The target is a gas vesicle protein from Streptomyces.

Target sequence: MGHDRRRNAAVRTAAVALAARLAELTGIAPRITDEPHAVRIEADVTDAALRRWTELLAVLERGTDYGVTNAPSGQVAWMRIESPRRGPRL

Starting antibody Fv, with VH and VL each numbered sequentially: VH: EVQLVESGAEVKKPGSSVKVSCKASGYTFNKYNMHWVRQAPGQGLEWMGGIVPALGRPYYAQKFQGRVTITADESTSTAYMELSSLRSEDTAVYYCARGDFDLKGALDVWGQGTTVTVSS VL: QSALTQPASVSGSLGQSVTISCTGTSSNIGGNGYVSWYQQHPGKAPNLMIYETNRRSGVSNRFSGSKSGNTASLTISGLQAEDEADYYCSSRVSSRRYVFGGGTKLTVL

The predicted pose of the binder on its target:
């Protein structure tokens, strides 16, 4: 319980910093969702972000994984930041 | 028209290296990723790795780690794949393929393929 | 030793439907993996047909993709002679890892 909160807090702190960068690139506050062993960040891919594509990719590449979801309002970029694991890696 | 044009066929001896080029045209090179996929005669498709050209960041399949080097040159819109320590089982057609972020990373445009034959 | 399992061959008669399966695990199909389907005619490069459940622009509506659990499926209806080809599934397991199925040869009878 206690160290899980510390791991989540560290991951959440990193996620907040990355979300702030995404907000600056896109002009819209991204959405942050907690998952059991990760934090998921979703950002709208605005025209502003497309004009700064390399900077957007650099942020997304800092996640454990990232991708795109198509929504009625446009494209949504997502990224996940997983907590460090002690066991074998995949 | 979006096109990927690969370098010509190669005949190589075991133990040597090969470097295949993939020239992209008709699109903004840095907006897409580039992947390398090979196909041995009569066999299926095998992903070797890829690169994020905007960041100069390659990724490799574990099988090829240590033998493959993937690079990209934005100024010429060209990606390269170099495979070292060639063996006869490396005889294959080598494809470059563009990864499209909007299509969830699907490989939407392919080069014509480069035949590499490794023989003594 | 493909990470994704496809039948080696399937066949169907002109005008019929066939379904090609692609089975993996929760780590490559059932999870966050994005599944795509490619058609390859002899001597040609592969051609993207389906990404997830969407057809690539210009692909006939006779082709459809679906995914349930750890299995993705490509269905081809109204079989035509030109559909005779090899078909590969792939999964973008993550931004840094792709895998292909072993391929399925479709014969149109």
């Amino acid at each position: 319980m206690g160290h899980d909160r510390r791991r989540n807090a560290a991951v959440r702190t990193a996620a907040v910093a990355l979300a702030a960068r995404l907000a600056e690139l896109t002009g819209i506050a991204p959405r942050i969702t907690d998952e059991p062993h990760a934090v998921r960040i979703e950002a709208d891919v605005t025209d502003a972000a497309l004009r700064r594509w390399t900077e957007l990719l650099a942020v997304l590449e800092r996640g454990t994984d990232y991708g795109v979801t198509n929504a009625p309002s446009g494209q949504v970029a997502w990224m996940r930041i997983e907590s460090p694991r002690r066991g074998p890696r995949l | 028209e979006v096109q990927l044009v690969e370098s010509g066929a190669e005949v190589k001896k075991p133990g040597s290296s090969v470097k295949v080029s993939c020239k992209a045209s008709g699109y903004t090179f840095n907006k897409y990723n580039m992947h390398w996929v090979r196909q041995a005669p009569g066999q299926g498709l095998e992903w070797m790795g890829g690169i994020v050209p905007a960041l100069g960041r390659p990724y490799y399949a574990q099988k090829f780690q240590g033998r493959v080097t993937i690079t990209a040159d934005e100024s010429t819109s060209t990606a390269y794949m170099e495979l070292s320590s060639l063996r006869s089982e490396d005889t294959a057609v080598y494809y470059c393929a563009r990864g499209d972020f909007d299509l969830k990373g699907a490989l939407d445009v392919w080069g014509q393929g480069t035949t590499v034959t490794v023989s003594s | 030793q493909s990470a994704l399992t496809q039948p080696a061959s399937v066949s169907g008669s002109l005008g019929q439907s066939v379904t090609i399966s692609c089975t993996g695990t929760s780590s490559n199909i059932g999870g966050n993996g994005y599944v795509s389907w490619y058609q390859q005619h002899p001597g040609k490069a592969p051609n993207l047909m389906i990404y997830e459940t969407n057809r690539r622009s210009g692909v006939s509506n006779r082709f459809s993709g679906s995914k349930s659990g750890n299995t993705a499926s490509l269905t081809i209806s109204g079989l035509q002679a030109e559909d005779e080809a090899d078909y590969y599934c792939s999964s973008r397991v993550s931004s840094r890892r792709y895998v292909f199925g072993g391929g399925t040869k479709l014969t149109v009878l």

Nothing here is measured in a lab: the structures and all effects on binding are computed predictions.

## Mutant 1: VL S94D

VL S94D sends predicted binding sharply downward. VL Ser94, in CDR-L3, only grazes the target's Asp65, and with aspartate in its place the antibody cannot be positioned reliably on the target. Repulsion between two neighboring carboxylates is a plausible cause. The starting design remains the running best.

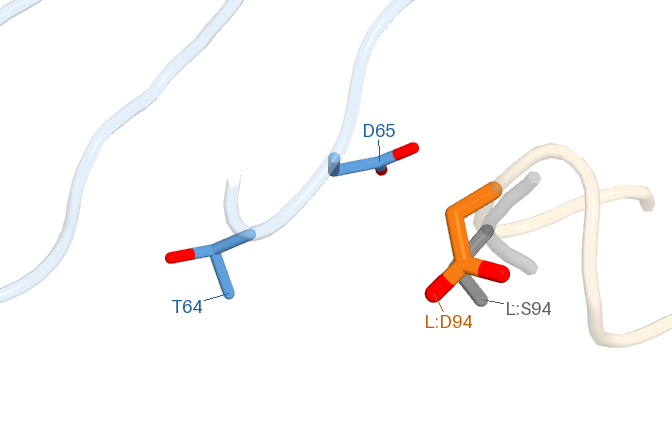
VL S94D overlaid on the starting pose near target Thr64 and Asp65, with the old side chain in gray, the new one in orange and target residues in blue. The close-ups each come from a single predicted structure, whose polar contacts are dashed; the description keeps to bonds found in a majority of the models.

## Mutant 2: VH K31N

Once VH K31N is introduced, the antibody is predicted to bind about as tightly as before. VH Lys31, in CDR-H1, hydrogen-bonds to the backbone of target Leu50 and rests against target Trp53. Asparagine keeps only a light touch on Trp53, and elsewhere VH Tyr59 loses its hydrogen bond to target Glu61. Neither hydrogen bond seems essential, but with nothing gained, lysine stays.

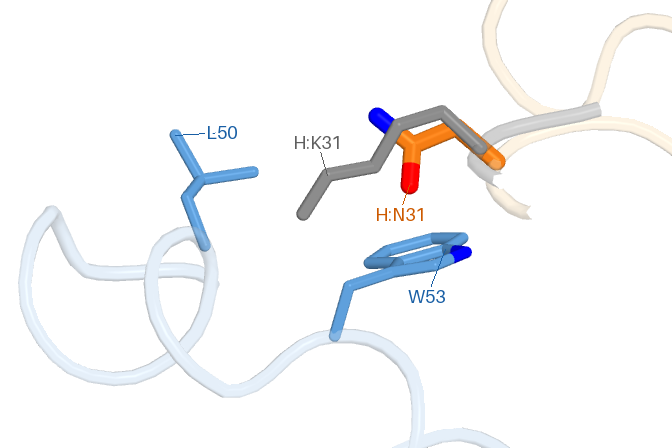
VH K31N beside target Leu50 and Trp53.

## Mutant 3: VH R57M

VH R57M, when placed in the running best, shifts modelled binding very unfavorably. VH Arg57, in CDR-H2, lies against target Glu61 and forms a salt bridge with it. Methionine is long and flexible too, but has no charge to pair with the glutamate. The mutant yields no trustworthy binding geometry, so it is unclear whether the missing charge is to blame.

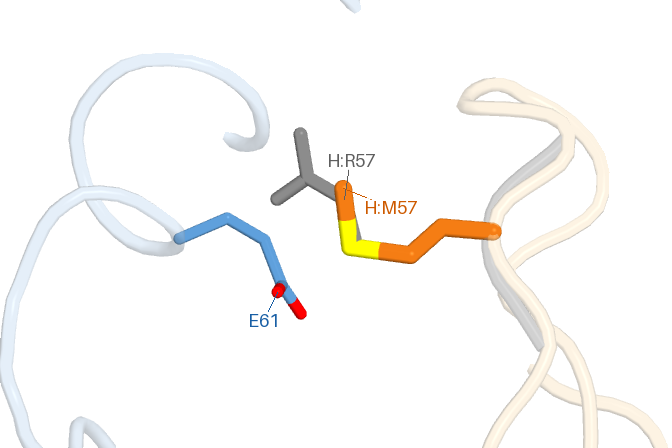
VH R57M overlaid on the starting pose, with target Glu61.

## Mutant 4: VL S94R

Predicted binding after VL S94R is weaker. Replacing a serine that brushes target Asp65 with a positive residue might seem to offer a salt bridge, yet no convincing complex emerges. Since both charges fare worse than serine, this spot may prefer a small, neutral side chain.

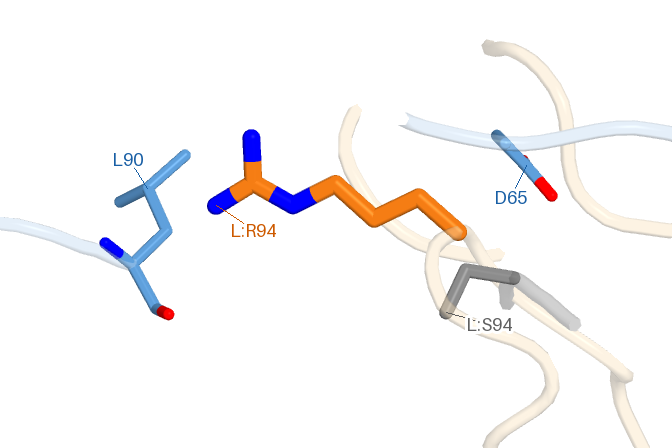
VL S94R overlaid on the starting pose, with target Asp65 and Leu90.

## Mutant 5: VH K31S

Introduce VH K31S and what you get is a decline in predicted binding. Serine is probably too short to reproduce lysine's contact with the ring of target Trp53, which even asparagine just reaches. That remains an inference, because this mutant's placement on the target is uncertain.

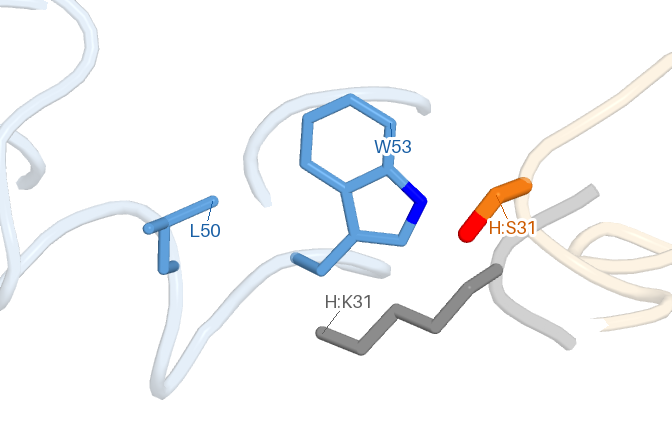
VH K31S with target Leu50 and Trp53.

## Mutant 6: VL R92W

With VL R92W, computed binding heads steeply downward. VL Arg92, in CDR-L3, grips a target strand through a salt bridge to Asp65 and a hydrogen bond to the backbone of Tyr66. Tryptophan replaces that flexible, charged arm with a rigid, neutral ring, and no dependable pose results. Both the lost charge and the new shape could contribute.

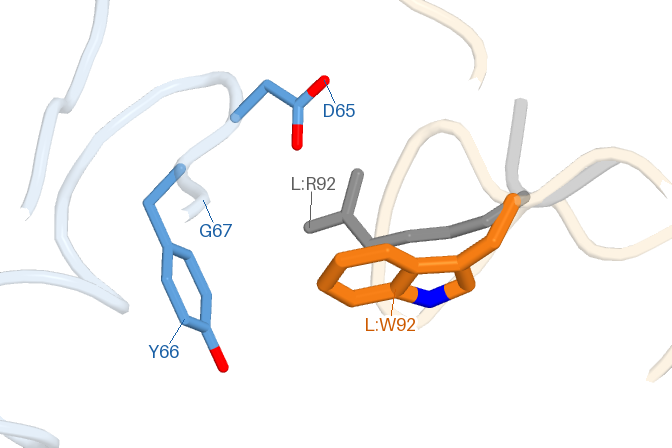
VL R92W overlaid on the starting pose, with target Asp65, Tyr66 and Gly67.

## Mutant 7: VH K31M

Once VH K31M is introduced, the antibody becomes a much tighter binder in the predictions. Methionine keeps the packing against target Trp53 and gives up lysine's hydrogen bond to the target's Leu50 backbone. Elsewhere, VL Tyr34 loses its hydrogen bond to target Trp78.

No new contact accounts for the gain, but the chemistry suggests a reason. Methionine has much of lysine's reach, its sulfur-containing side chain suits an aromatic face, and it brings no charge that must be drawn out of water. This mutant becomes the running best.

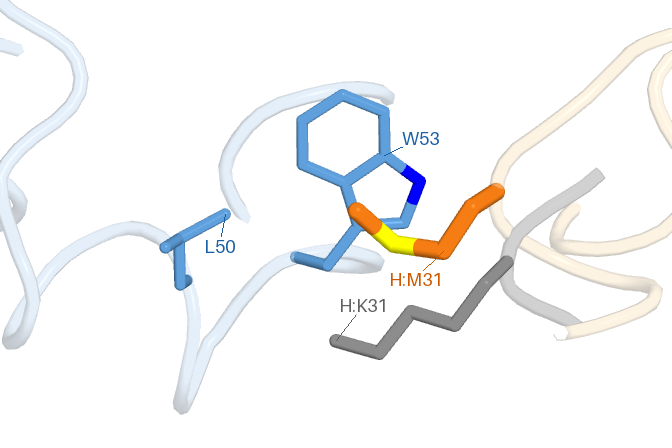
VH K31M next to target Leu50 and Trp53.

## Mutant 8: VH D102S

Modelled binding after VH D102S is stronger. VH Asp102, in CDR-H3, hydrogen-bonds to target Gln75, whereas the serine uses its backbone to bond with target Asn70. Since the new bond does not involve the hydroxyl, the benefit may come from a smaller, uncharged residue letting the loop settle against the target's strands. The running best now carries VH K31M+D102S.

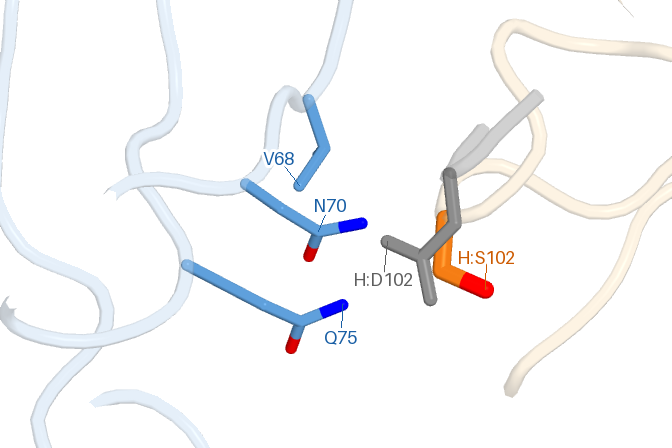
VH D102S among target Val68, Asn70 and Gln75.

## Mutant 9: VH R57I

Introduce VH R57I and you get essentially no shift in predicted binding. Arginine's salt bridge to target Glu61 gives way to isoleucine packing against the same residue, so a positive charge is dispensable here in this background. Methionine fares far worse in the starting design, but side chain and background both differ, and their effects cannot be separated. Arginine stays.

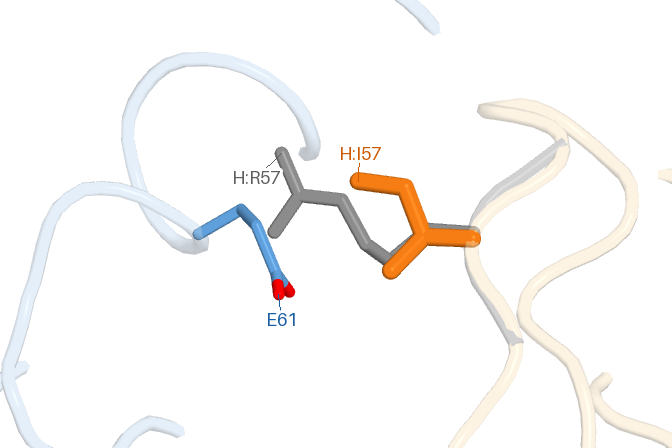
VH R57I beside target Glu61.

## Mutant 10: VL Y34A

VL Y34A moves predicted binding neither up nor down to any real degree. In the running best, VL Tyr34 of CDR-L1 leans on target Trp78, while alanine makes no lasting contact with the target. Removing a whole aromatic ring at so little cost suggests that this contact is a minor part of the interface. The mutation is not carried forward.

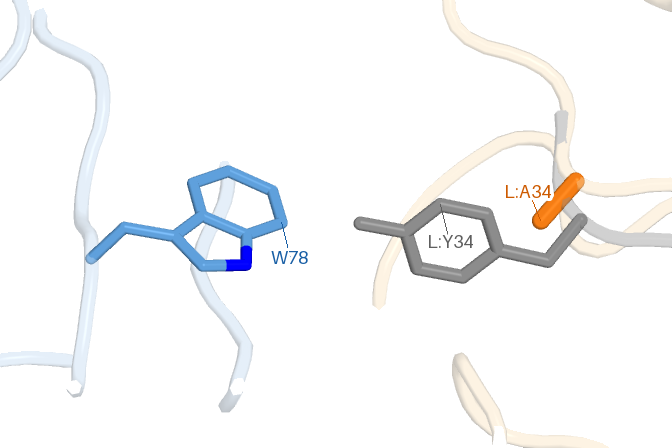
VL Y34A with target Trp78.

## Mutant 11: VH M31G

Once VH M31G is introduced, the antibody is expected to be a far weaker binder. Glycine leaves no side chain to cover target Trp53, and the mutant has no well-defined position on the target. The lost packing is the simplest explanation, though glycine may also loosen CDR-H1.

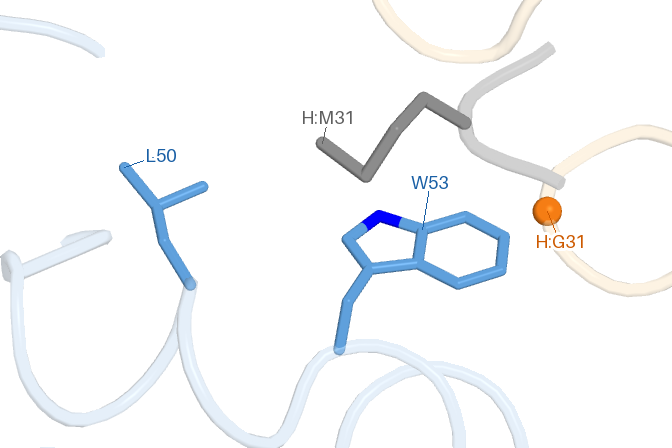
VH M31G near target Leu50 and Trp53.

## Mutant 12: VL R96E

Placed in the running best, VL R96E shifts computed binding heavily for the worse. VL Arg96, in CDR-L3, forms a salt bridge with target Glu61 and hydrogen-bonds to the target backbone at Glu61, Gly63 and Thr64. Glutamate's side chain cannot donate those bonds and would bring negative charge to a site already rich in oxygen. That mismatch probably explains why no reliable complex appears.

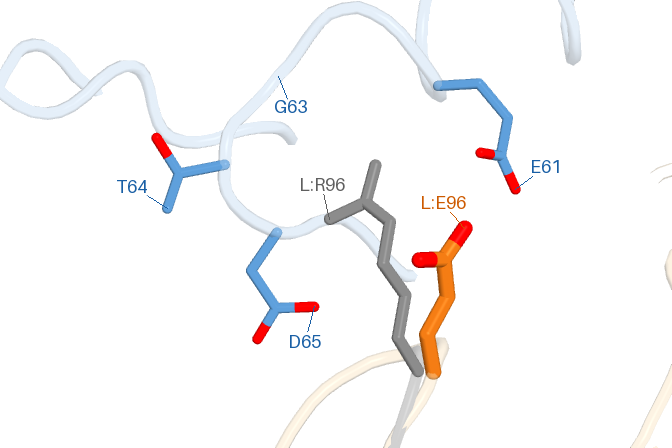
VL R96E overlaid on the pose of the running best, with target Glu61, Gly63, Thr64 and Asp65.

## Mutant 13: VH R57H

Predicted binding after VH R57H is about the same. Histidine replaces the salt bridge to target Glu61 with a hydrogen bond and close packing, and VL Arg96 also loses its salt bridge to that glutamate. The new contacts may offset those losses, as Glu61 seems to accept several kinds of partner. The running best keeps arginine.

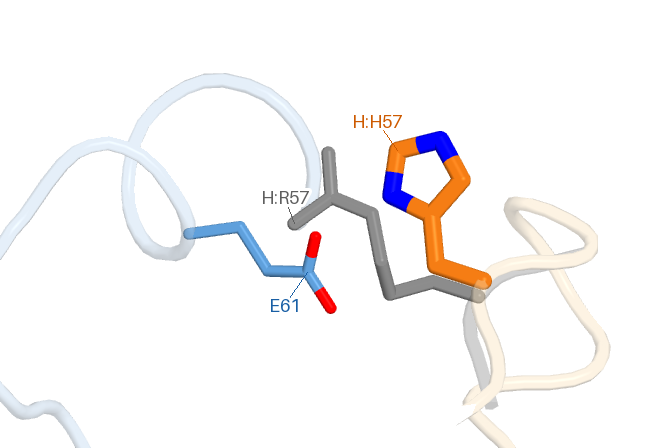
VH R57H next to target Glu61.

## Mutant 14: VH M31V

Introduce VH M31V and the result is a large decline in modelled binding. Valine still sits against target Trp53 and adds a backbone hydrogen bond to it, while VH Arg57 gains packing on target Glu61. However, VH Asn30 loses its own backbone bond to Trp53, and VH Leu55 comes away from target Leu57. The short, branched valine may reach the ring only by shifting nearby loops, where methionine can simply extend.

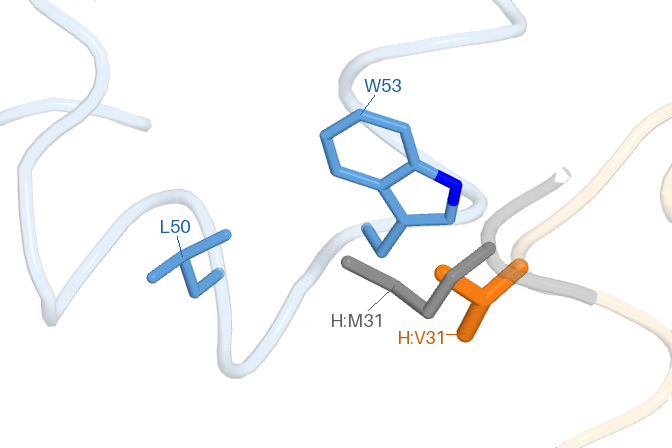
VH M31V with target Leu50 and Trp53.

## Mutant 15: VL R92K

For VL R92K, the predicted direction of binding is sharply downward. Lysine keeps the positive charge but loses both the salt bridge to target Asp65 and the hydrogen bond to the target's Tyr66 backbone, merely skimming Tyr66 and Gly67. Charge alone appears insufficient. Arginine's longer reach and broad guanidinium group probably let it engage side chain and backbone at once.

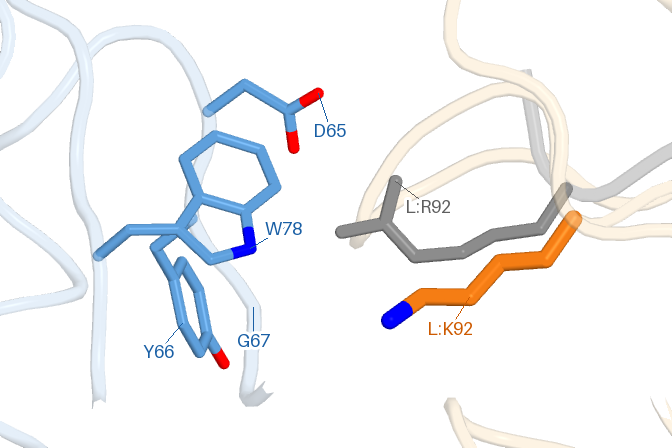
VL R92K with target Asp65, Tyr66, Gly67 and Trp78.

## Mutant 16: VL N32D

With VL N32D introduced, the antibody is predicted to be neither appreciably tighter nor weaker. VL Asn32, in CDR-L1, hardly reaches target Arg80, and aspartate turns that contact into a salt bridge. An ion pair can cost about as much in lost hydration as it returns, which may be the case here. Asparagine stays.

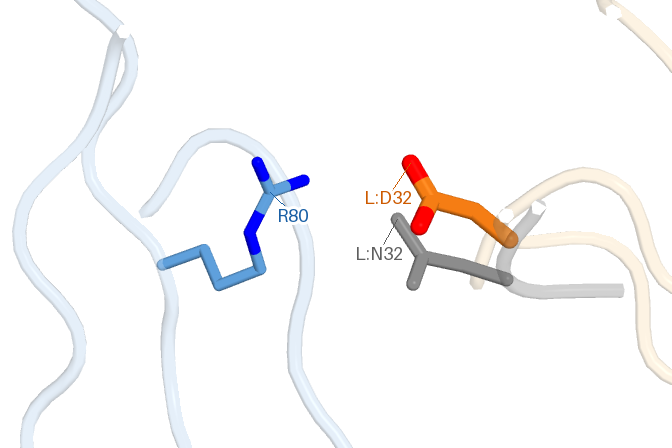
VL N32D beside target Arg80.

## Mutant 17: VL S94T

VL S94T, when placed in the running best, shifts predicted binding favorably. Where serine makes only glancing contact with target Asp65, threonine packs against it. The extra methyl group seems to fill a small gap without the charge of aspartate or the charge and bulk of arginine. This mutation is kept.

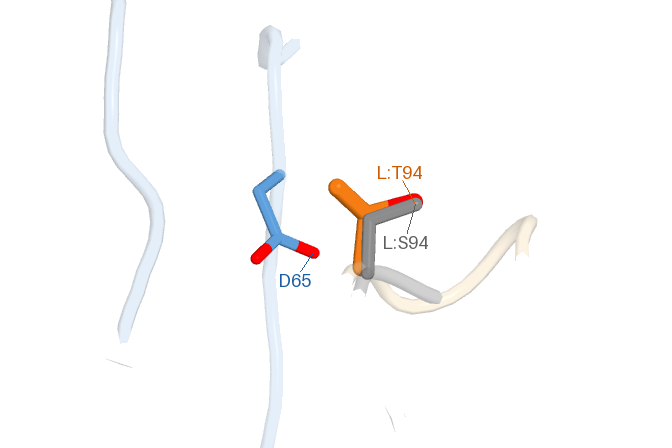
VL S94T next to target Asp65.

## What this target wants from a binder

The best design overall combines VH K31M+D102S with VL S94T. It is predicted to bind far better than the starting design, and its interface is modelled with moderate confidence.

Final sequence: VH: EVQLVESGAEVKKPGSSVKVSCKASGYTFNMYNMHWVRQAPGQGLEWMGGIVPALGRPYYAQKFQGRVTITADESTSTAYMELSSLRSEDTAVYYCARGDFSLKGALDVWGQGTTVTVSS VL: QSALTQPASVSGSLGQSVTISCTGTSSNIGGNGYVSWYQQHPGKAPNLMIYETNRRSGVSNRFSGSKSGNTASLTISGLQAEDEADYYCSSRVTSRRYVFGGGTKLTVL

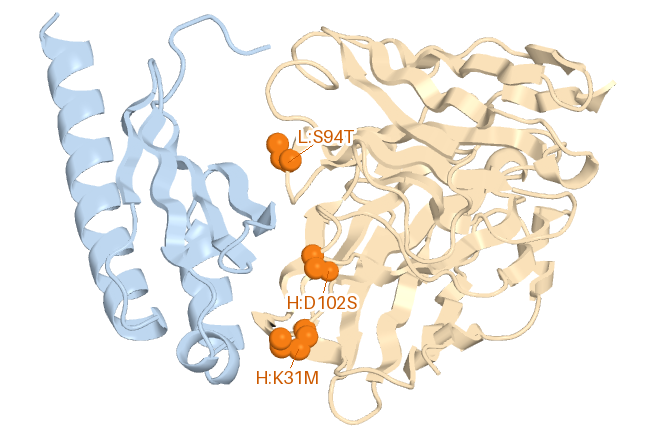
The whole final complex, with the target in pale blue, the binder in pale orange and the side chains from VH K31M+D102S and VL S94T as orange spheres.

On the target's helical side, the predictions favor nonpolar packing. VH Met31 lies on target Trp53, with a backbone hydrogen bond from VH Asn30 alongside. A long, flexible, uncharged side chain does best at VH position 31, while glycine, serine and valine each lose ground. VH Leu55 covers target Leu57, Ala58 and Glu61, and VH Phe101 spans target Trp53, Leu57, Tyr66 and Val68, though no mutant tests either of these binder residues.

Along the target's acidic stretch from Glu61 to Asp65, and on to Tyr66, the predictions favor arginine at VL positions 92 and 96, each engaging both a carboxylate and the backbone. Between them, VL Ser95 hydrogen-bonds to target Asp65, and VL position 94 does best with a compact, neutral threonine. The changes to avoid are lysine or tryptophan at VL 92, a charged residue at VL 94 and a charge reversal at VL 96.

Elsewhere, the predictions prefer serine to aspartate at VH 102, near target Asn70. VH 57 accepts arginine, isoleucine or histidine once VH K31M+D102S is present, although methionine does badly in the starting design. Removing the ring of VL Tyr34 or adding a salt bridge at VL 32 changes little in predicted binding, so neither contact appears to carry much of the interface.